# Side-chain swaps in an antibody Fv against a DUF1508 protein

The target is a DUF1508 domain-containing protein from Comamonadaceae.

Target sequence: MTQPIELLVVEPAPGSFVWRLLLTDDQGGNARVLRMAPDPADSYEEALASGQAALHSEIRRHAAPAS

Starting Fv, numbered sequentially along each chain: VH: EVQLQESGPSLVKPSQTLSLTCSVTGDSVSNRRVNWIRKFPGNKLEYMGYINSGGDTYYNPSLESRISITRDTSKNQYYLQLNSVTTEDTATYFCARYDYDDGMQYWGQGTTLTVSS VL: QAVVTQESALTTSPGETVTLTCRSSTGAITDDHLVNWVQEKPDHLFTGLIGGTSYRAPGVPARFSGSLIGDKAALTITGAQTEDEAIYFCALFVDGVHVFGGGTKLTVL

The predicted pose of the binder on its target:
Amino acid sequence: MTQPIELLVVEPAPGSFVWRLLLTDDQGGNARVLRMAPDPADSYEEALASGQAALHSEIRRHAAPAS
Amino acid sequence: EVQLQESGPSLVKPSQTLSLTCSVTGDSVSNRRVNWIRKFPGNKLEYMGYINSGGDTYYNPSLESRISITRDTSKNQYYLQLNSVTTEDTATYFCARYDYDDGMQYWGQGTTLTVSS
Amino acid sequence: QAVVTQESALTTSPGETVTLTCRSSTGAITDDHLVNWVQEKPDHLFTGLIGGTSYRAPGVPARFSGSLIGDKAALTITGAQTEDEAIYFCALFVDGVHVFGGGTKLTVL
């Protein structure tokens, strides 16, 4: 595990909630969008739950593979 | 696995009301938006609107005076009503949604409506 | 209301890299637009390829990738296949709803 992944939920339009997974660099600086919801959720809680599932999936994918 | 299937008449006369049903099967789907989209002859897509888990709707302004989207959550069915149709409403109608549980975007296979005298 | 513009047609060959673009009349496309790319094959077969700018849907071949390039969104097919011949639509989330582009007919010869 080399970089933290942060989950953020935003509301870009009223009643439309979108999760984002942000990848920060090793120095705690610039965040980049690693992944985001393709379609909005209807509540903060629904977006958060979906984003947590996506976060779990991305943590598994970022486990150190043999290289 | 979520599946969507549209159903309704294949032919409607001008000035009548179109009524279509989207049936959703698979995992629980009541907590997700269901979108209605139509494809015109000539390959243009138009987003018609959605209904969300709370029953709130959004309609494309071009359709707002004629469209109604409703649902029956006990049947996992979603309904599209389009009033006062004209030949310009001839299209293939789709329902679609994103399922957060498996990360898949699902489209029905579509149902083709012809509006003709 | 936003107008979403795509190339009407593009031609490529098997093995080549081709990039389809998507432009908004309202300005630069950003991650907030939740760019979606969908593929239509004959008999109204719609498949979601890319959502949220770059996320490839499960089961979509790795040769499909999504990105933002300048003010536009892009779908890149690296090593095109004959079965990639299809119509490709982008959709942008604007003011609470999705707005579709006019679609790009990709021919693979």
């Amino acid at each position: 595990m080399t970089q933290p992944i942060e989950l953020l939920v935003v509301e870009p339009a009223p009643g439309s909630f979108v999760w984002r997974l942000l990848l920060t660099d090793d120095q705690g600086g610039n965040a980049r969008v690693l992944r985001m919801a393709p379609d909005p959720a209807d509540s903060y809680e629904e977006a958060l739950a979906s984003g947590q599932a996506a976060l779990h999936s991305e943590i598994r994918r970022h486990a150190a593979p043999a290289s | 696995e979520v599946q969507l299937q549209e159903s309704g008449p294949s032919l409607v006369k001008p000035s009548q009301t179109l009524s279509l049903t989207c049936s959703v099967t698979g995992d629980s789907v009541s907590n997700r938006r269901v979108n209605w989209i139509r494809k015109f002859p000539g390959n243009k897509l138009e987003y018609m609107g959605y209904i969300n888990s709370g029953g709130d709707t959004y309609y494309n302004p071009s359709l707002e005076s004629r469209i109604s989207i409703t649902r029956d959550t006990s049947k996992n069915q979603y309904y599209l009503q389009l009033n006062s149709v004209t030949t310009e409403d001839t299209a293939t109608y789709f329902c679609a949604r994103y399922d957060y549980d498996d990360g898949m975007q699902y489209w029905g296979q579509g149902t083709t409506l012809t509006v003709s005298s | 209301q936003a107008v979403v513009t795509q190339e009407s047609a593009l031609t490529t060959s098997p093995g080549e890299t081709v990039t389809l673009t998507c432009r908004s009349s309202t300005g630069a496309i950003t991650d907030d637009h939740l760019v979606n790319w969908v593929q239509e094959k004959p008999d109204h077969l719609f498949t979601g390829l890319i959502g949220g700018t770059s996320y490839r849907a499960p089961g979509v071949p790795a040769r499909f990738s999504g990105s933002l390039i300048g003010d536009k969104a892009a779908l890149t097919i690296t090593g095109a296949q004959t079965e990639d011949e299809a119509i490709y639509f982008c959709a942008l989330f604007v003011d609470g709803v999705h707005v579709f582009g006019g679609g790009t007919k990709l021919t693979v010869l």

Every structure and binding outcome here is a prediction from a computed interface, not a measurement.

## VL D31I and D32T

What happens when two CDR-L1 aspartates become uncharged?

The mutant scores level with the start, which remains the working design. VL Ile31 keeps contact with target Val33 but loses Met36, and VL Thr32 gives up the salt bridge to target Arg20. Those charges seem dispensable.

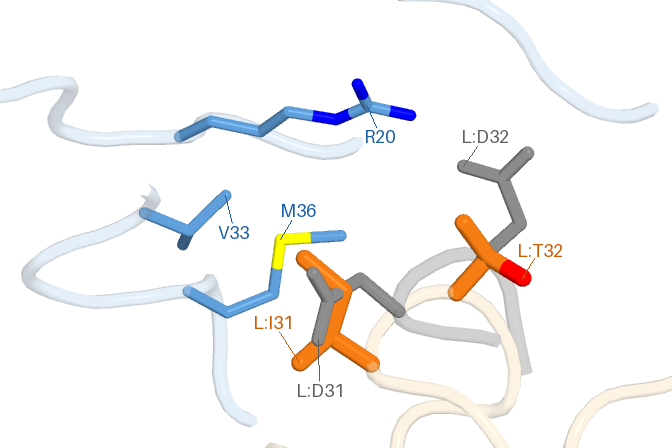
VL D31I and D32T, with old side chains gray, new ones orange, and target Arg20, Val33 and Met36 blue. Here and below, any dashes link polar atoms that lie close in one sampled model; only those that persist from model to model count as bonds in the text.

## VH R33P and VL F93E

How do proline in CDR-H1 and glutamate in CDR-L3 fare?

The calculation strongly disfavors them. VH Arg33 normally bonds to target Gly15, Ser16 and Asp42, while VL Phe93 rests against target Pro12, Ala13, Ser16 and Pro40. Neither replacement offers similar chemistry, but the mutant cannot be placed reliably.

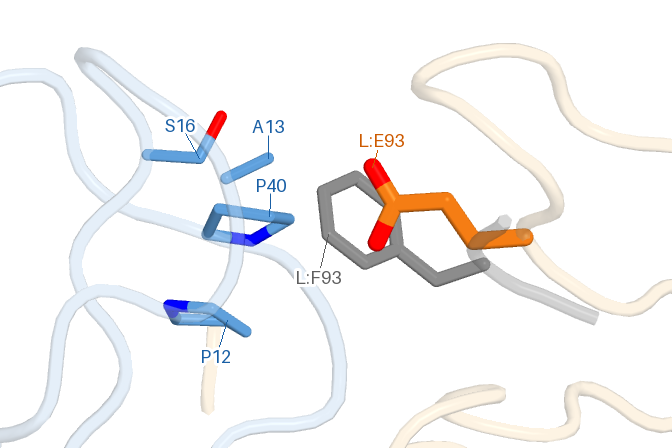
VL F93E, laid onto the earlier pose, with target Pro12, Ala13, Ser16 and Pro40.

## VH Y98D and VL L34W

Does aspartate suit CDR-H3 alongside tryptophan in CDR-L1?

The pair scores far below the working design, and its pose is uncertain. VH Tyr98 lies against target Pro38 and Asp39, where another acid could be repelled. Tryptophan may also crowd the space VL Leu34 fills beside target Val18 and Pro40.

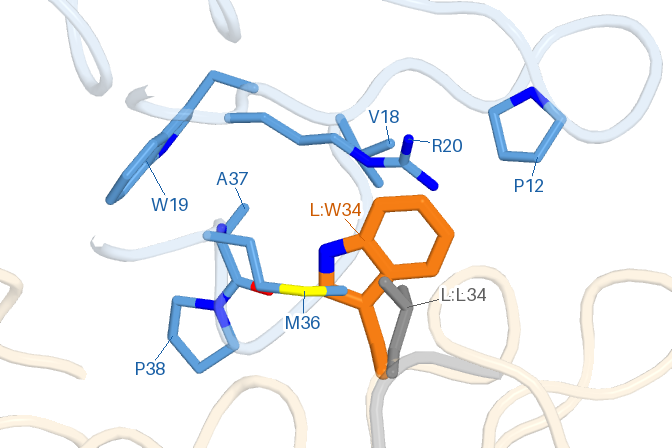
VL L34W with target residues including Val18, Met36 and Pro38.

## VL F93V and G96E

What about valine and glutamate in CDR-L3?

This mutant is disfavored, with no dependable placement. Valine probably covers less of target Pro12 and Pro40 than the ring does, while glutamate adds bulk and charge where VL Gly96 grazes target Ala13. Either could be responsible.

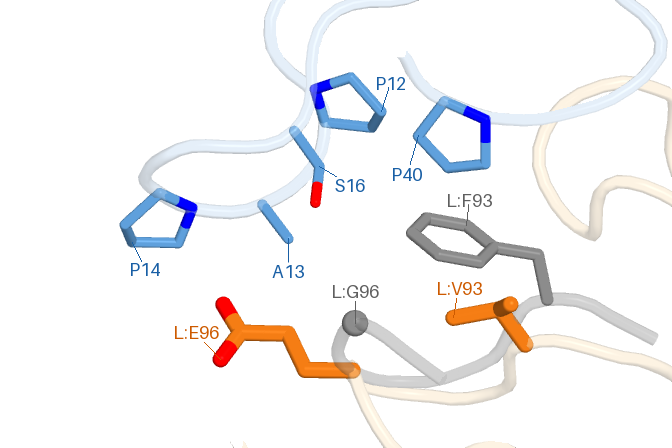
VL F93V and G96E with target Pro12, Ala13, Pro14, Ser16 and Pro40.

## VH S53Q and Y100T

What follows from enlarging a CDR-H2 residue and shrinking one in CDR-H3?

The result is about even, so neither swap is kept. VH Gln53 loses faint contacts with target Asp42 and Glu46. VH Thr100 hydrogen-bonds to target Ser50 instead of the Asp39–Ala41 backbone, suggesting that the tyrosine's bonds are replaceable.

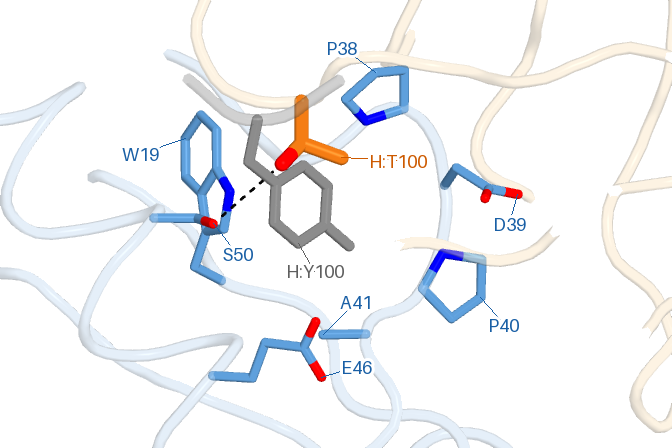
VH Y100T with target residues including Asp39, Ala41 and Ser50.

## VL D32L

How does leucine compare with aspartate in CDR-L1?

It scores above the start, and this mutant becomes the working design. A salt bridge to target Arg20 gives way to packing against Met36, while VH Tyr100 loses target Ala41. Exposed salt bridges often contribute little, and leucine may bury nonpolar surface that the earlier threonine hardly reaches.

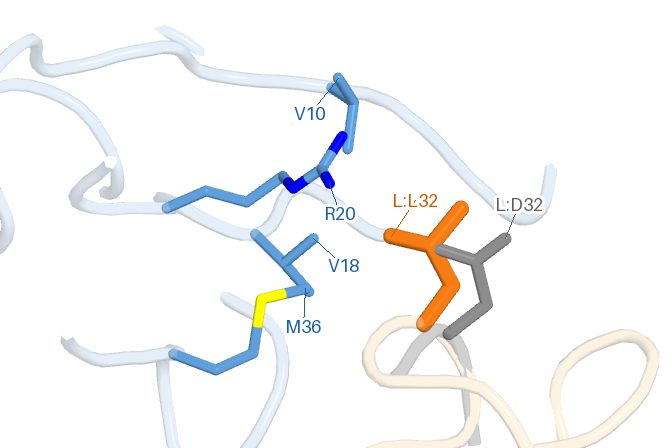
VL D32L with target Val10, Val18, Arg20 and Met36.

## VH Y100V and VL G52P

What do valine in CDR-H3 and proline in CDR-L2 bring?

Together they score below the working design. VH Val100 only brushes target Ser50, although VL Pro52 settles against target Met36, Ala37 and Pro38, and VH Arg32 gains a salt bridge to target Glu46. These contacts do not readily explain the decline.

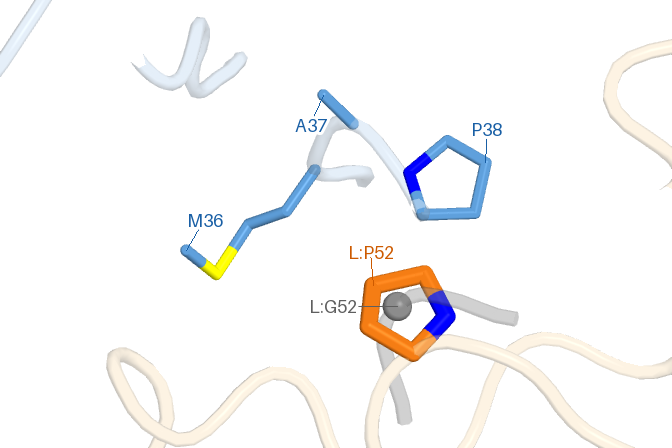
VL G52P with target Met36, Ala37 and Pro38.

## VL V35A

Does trimming this CDR-L1 valine matter?

The prediction hardly moves, and valine stays. Neither side chain makes lasting contact with the target.

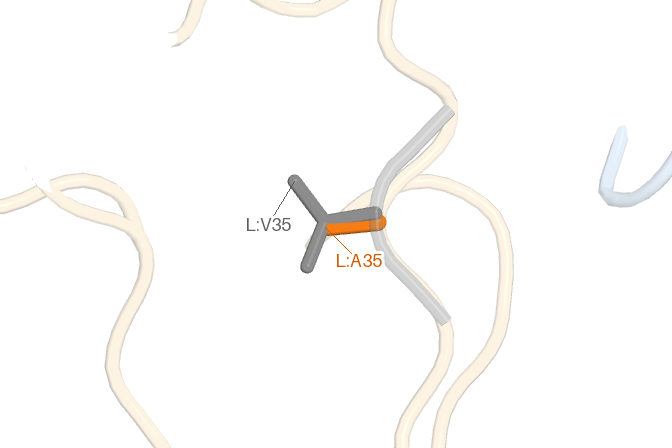
VL V35A, with no target residue close enough to draw.

## VH D99L

Does replacing a CDR-H3 acid with leucine matter?

The mutant roughly ties with the working design and is set aside. Neither residue engages the target steadily. Neighboring VH Tyr100 gains packing against target Asp39 and Pro40, without evident benefit.

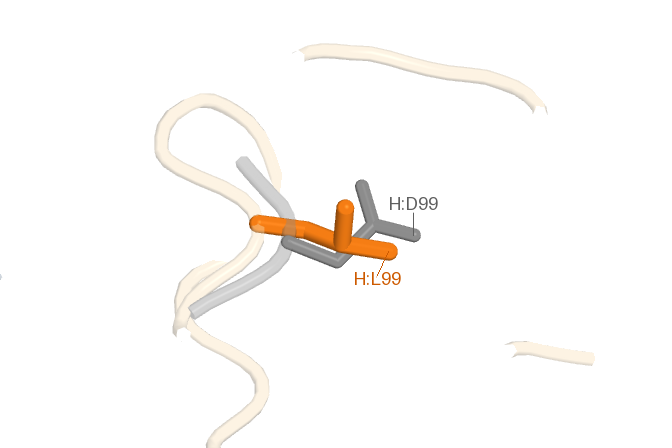
VH D99L, with no target residue within drawing range.

## VH R33H and VL G96F

How does histidine in CDR-H1 combine with phenylalanine in CDR-L3?

The combination is heavily disfavored, and its pose is unresolved. Shorter and mostly neutral, histidine is unlikely to preserve arginine's salt bridge to target Asp42. VL Phe96 might also crowd target Ala13.

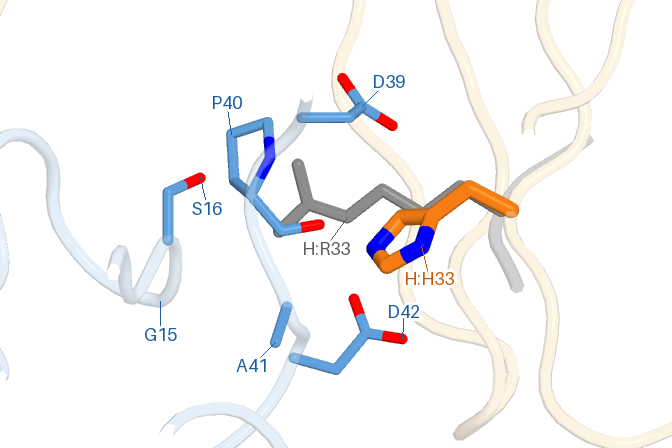
VH R33H, laid onto the earlier pose, with target residues including Gly15, Ser16 and Asp42.

## VL L34M and F93V

Can CDR-L1 and CDR-L3 take different hydrophobic residues?

This pair scores far below the working design. VL Met34 extends leucine's contacts to target Ala37 and Pro38, but VL Val93 loses target Pro12, Ala13 and Ser16, retaining only Pro40. VH Arg33 also lets go of target Gly15 and Pro40. The missing ring is a plausible cause, though not an isolated one.

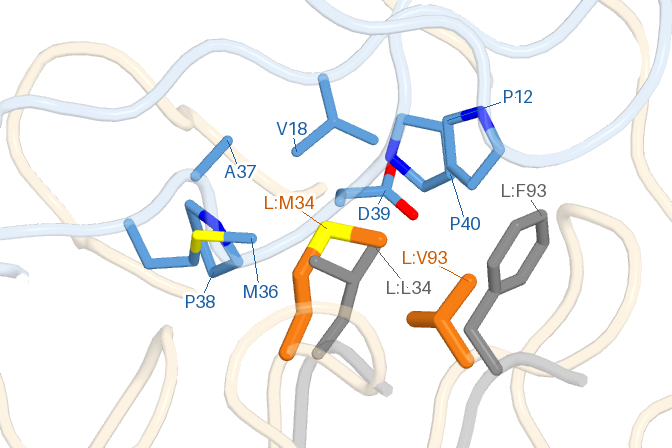
VL L34M and F93V with target residues including Pro12, Val18 and Pro40.

## VH R33Y

What does tyrosine alone do at this CDR-H1 position?

The calculation strongly disfavors it and finds no reliable pose. Tyrosine can hydrogen-bond but has no positive charge for target Asp42. As with proline and histidine, the likely problem is losing a long cation that also reaches target Gly15 and Ser16.

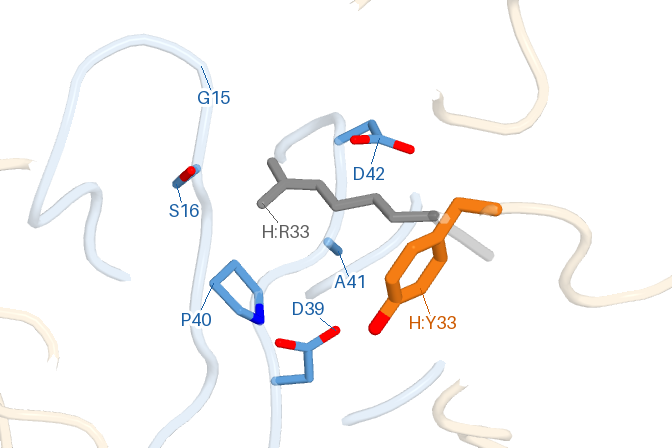
VH R33Y, laid onto the earlier pose, with target residues including Gly15, Ser16 and Asp42.

## VH Y50L and VL H98R

How do leucine in CDR-H2 and arginine in CDR-L3 fare?

They score above the working design, and both are carried forward. VL Arg98 replaces histidine's hydrogen bond to target Asp39 with a salt bridge and bonds to the target Pro38 backbone, which VL Asn36 releases. VH Leu50 loses glancing contacts with target Ser16 and Asp42, while VH Ser53 takes over from VH Asn52 in hydrogen-bonding to that aspartate. Charge pairing may explain the gain, but either swap could contribute.

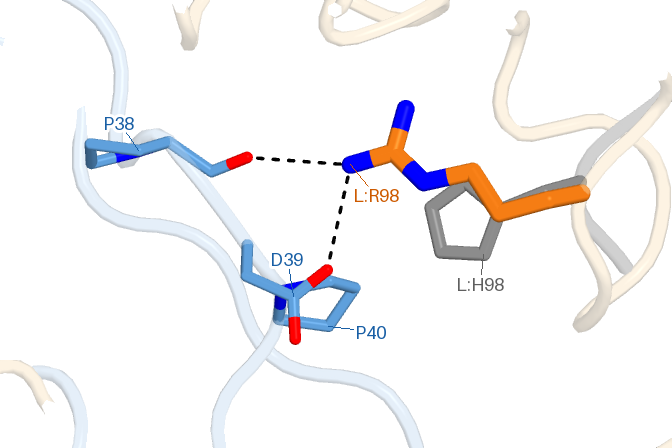
VL H98R with target Pro38, Asp39 and Pro40.

## VL Y55S

What if the CDR-L2 tyrosine shrinks to serine?

The mutant scores about the same and is not adopted. VL Tyr55 leans on target Arg35, whereas serine only skims Arg35 and Met36, so the ring appears to add little.

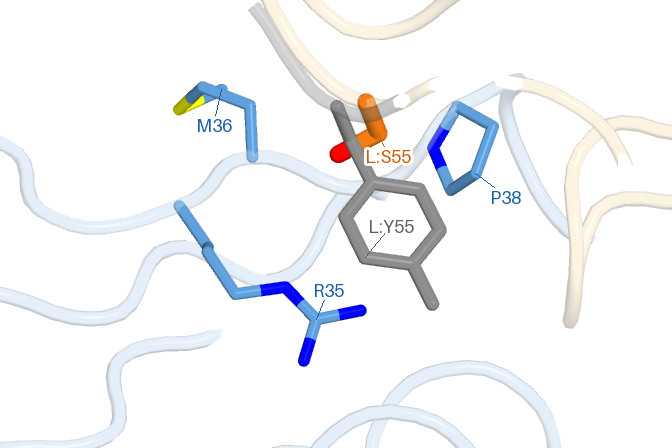
VL Y55S with target Arg35, Met36 and Pro38.

## VL D95G

What if the CDR-L3 aspartate becomes glycine?

The outcome is essentially unchanged, and aspartate stays. Both residues merely graze target Ala13, consistent with a peripheral position.

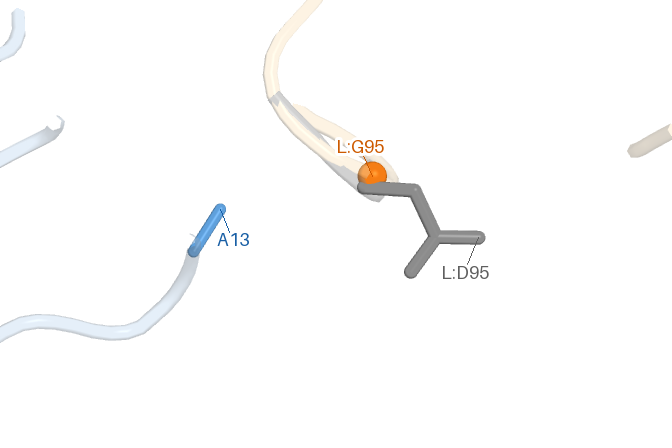
VL D95G with target Ala13.

## VL Y55N and F93Y

Does asparagine suit CDR-L2 alongside tyrosine in CDR-L3?

The calculation disfavors the pair. VL Asn55 hydrogen-bonds to target Arg35 and the Met36 backbone, while VL Tyr93 bonds to target Ser16 but loses Ala13. Since VL position 55 tolerates serine, the added hydroxyl at 93 is the likelier cost, though that is unproven.

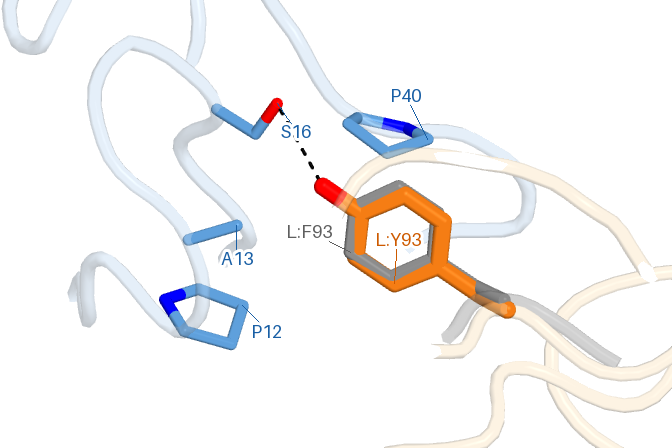
VL F93Y with target Pro12, Ala13, Ser16 and Pro40.

## VH Y50L with VL D32L and H98R

The best design carries these three swaps and scores far above the start, with a confidently predicted interface.

Final Fv: VH: EVQLQESGPSLVKPSQTLSLTCSVTGDSVSNRRVNWIRKFPGNKLEYMGLINSGGDTYYNPSLESRISITRDTSKNQYYLQLNSVTTEDTATYFCARYDYDDGMQYWGQGTTLTVSS VL: QAVVTQESALTTSPGETVTLTCRSSTGAITDLHLVNWVQEKPDHLFTGLIGGTSYRAPGVPARFSGSLIGDKAALTITGAQTEDEAIYFCALFVDGVRVFGGGTKLTVL

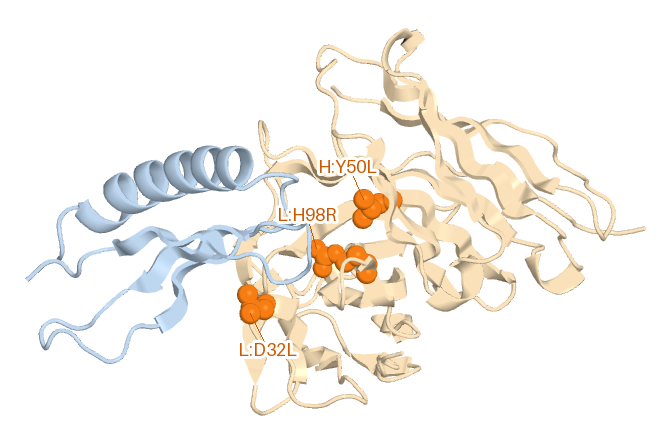
The final complex, with the target pale blue, the binder pale orange and the swapped side chains as orange spheres.

So what does this target want from a binder?

The predictions favor long, positive side chains facing its acidic loop: VH Arg33 at target Asp42 and Ser16, and VL Arg98, introduced together with VH Leu50, at target Asp39 and Pro38. VH Ser53 adds hydrogen bonding to target Asp42.

Around these, they favor nonpolar and aromatic packing: VL Phe93 against target Pro12, Ala13 and Pro40, VL Leu34 against target Val18 and Met36, and VH Tyr98 against target Pro38. Support for these three comes only from paired swaps. Leucine at VL 32 is favored on its own, although its contact with target Met36 is not a steady feature of the final model.

The calculations argue against replacing VH Arg33 and, less directly, against shrinking VL Phe93 or making it polar. The swaps tried singly at VL 35, 55 and 95 and VH 99 offer little, and extra contacts alone do not ensure stronger predicted binding.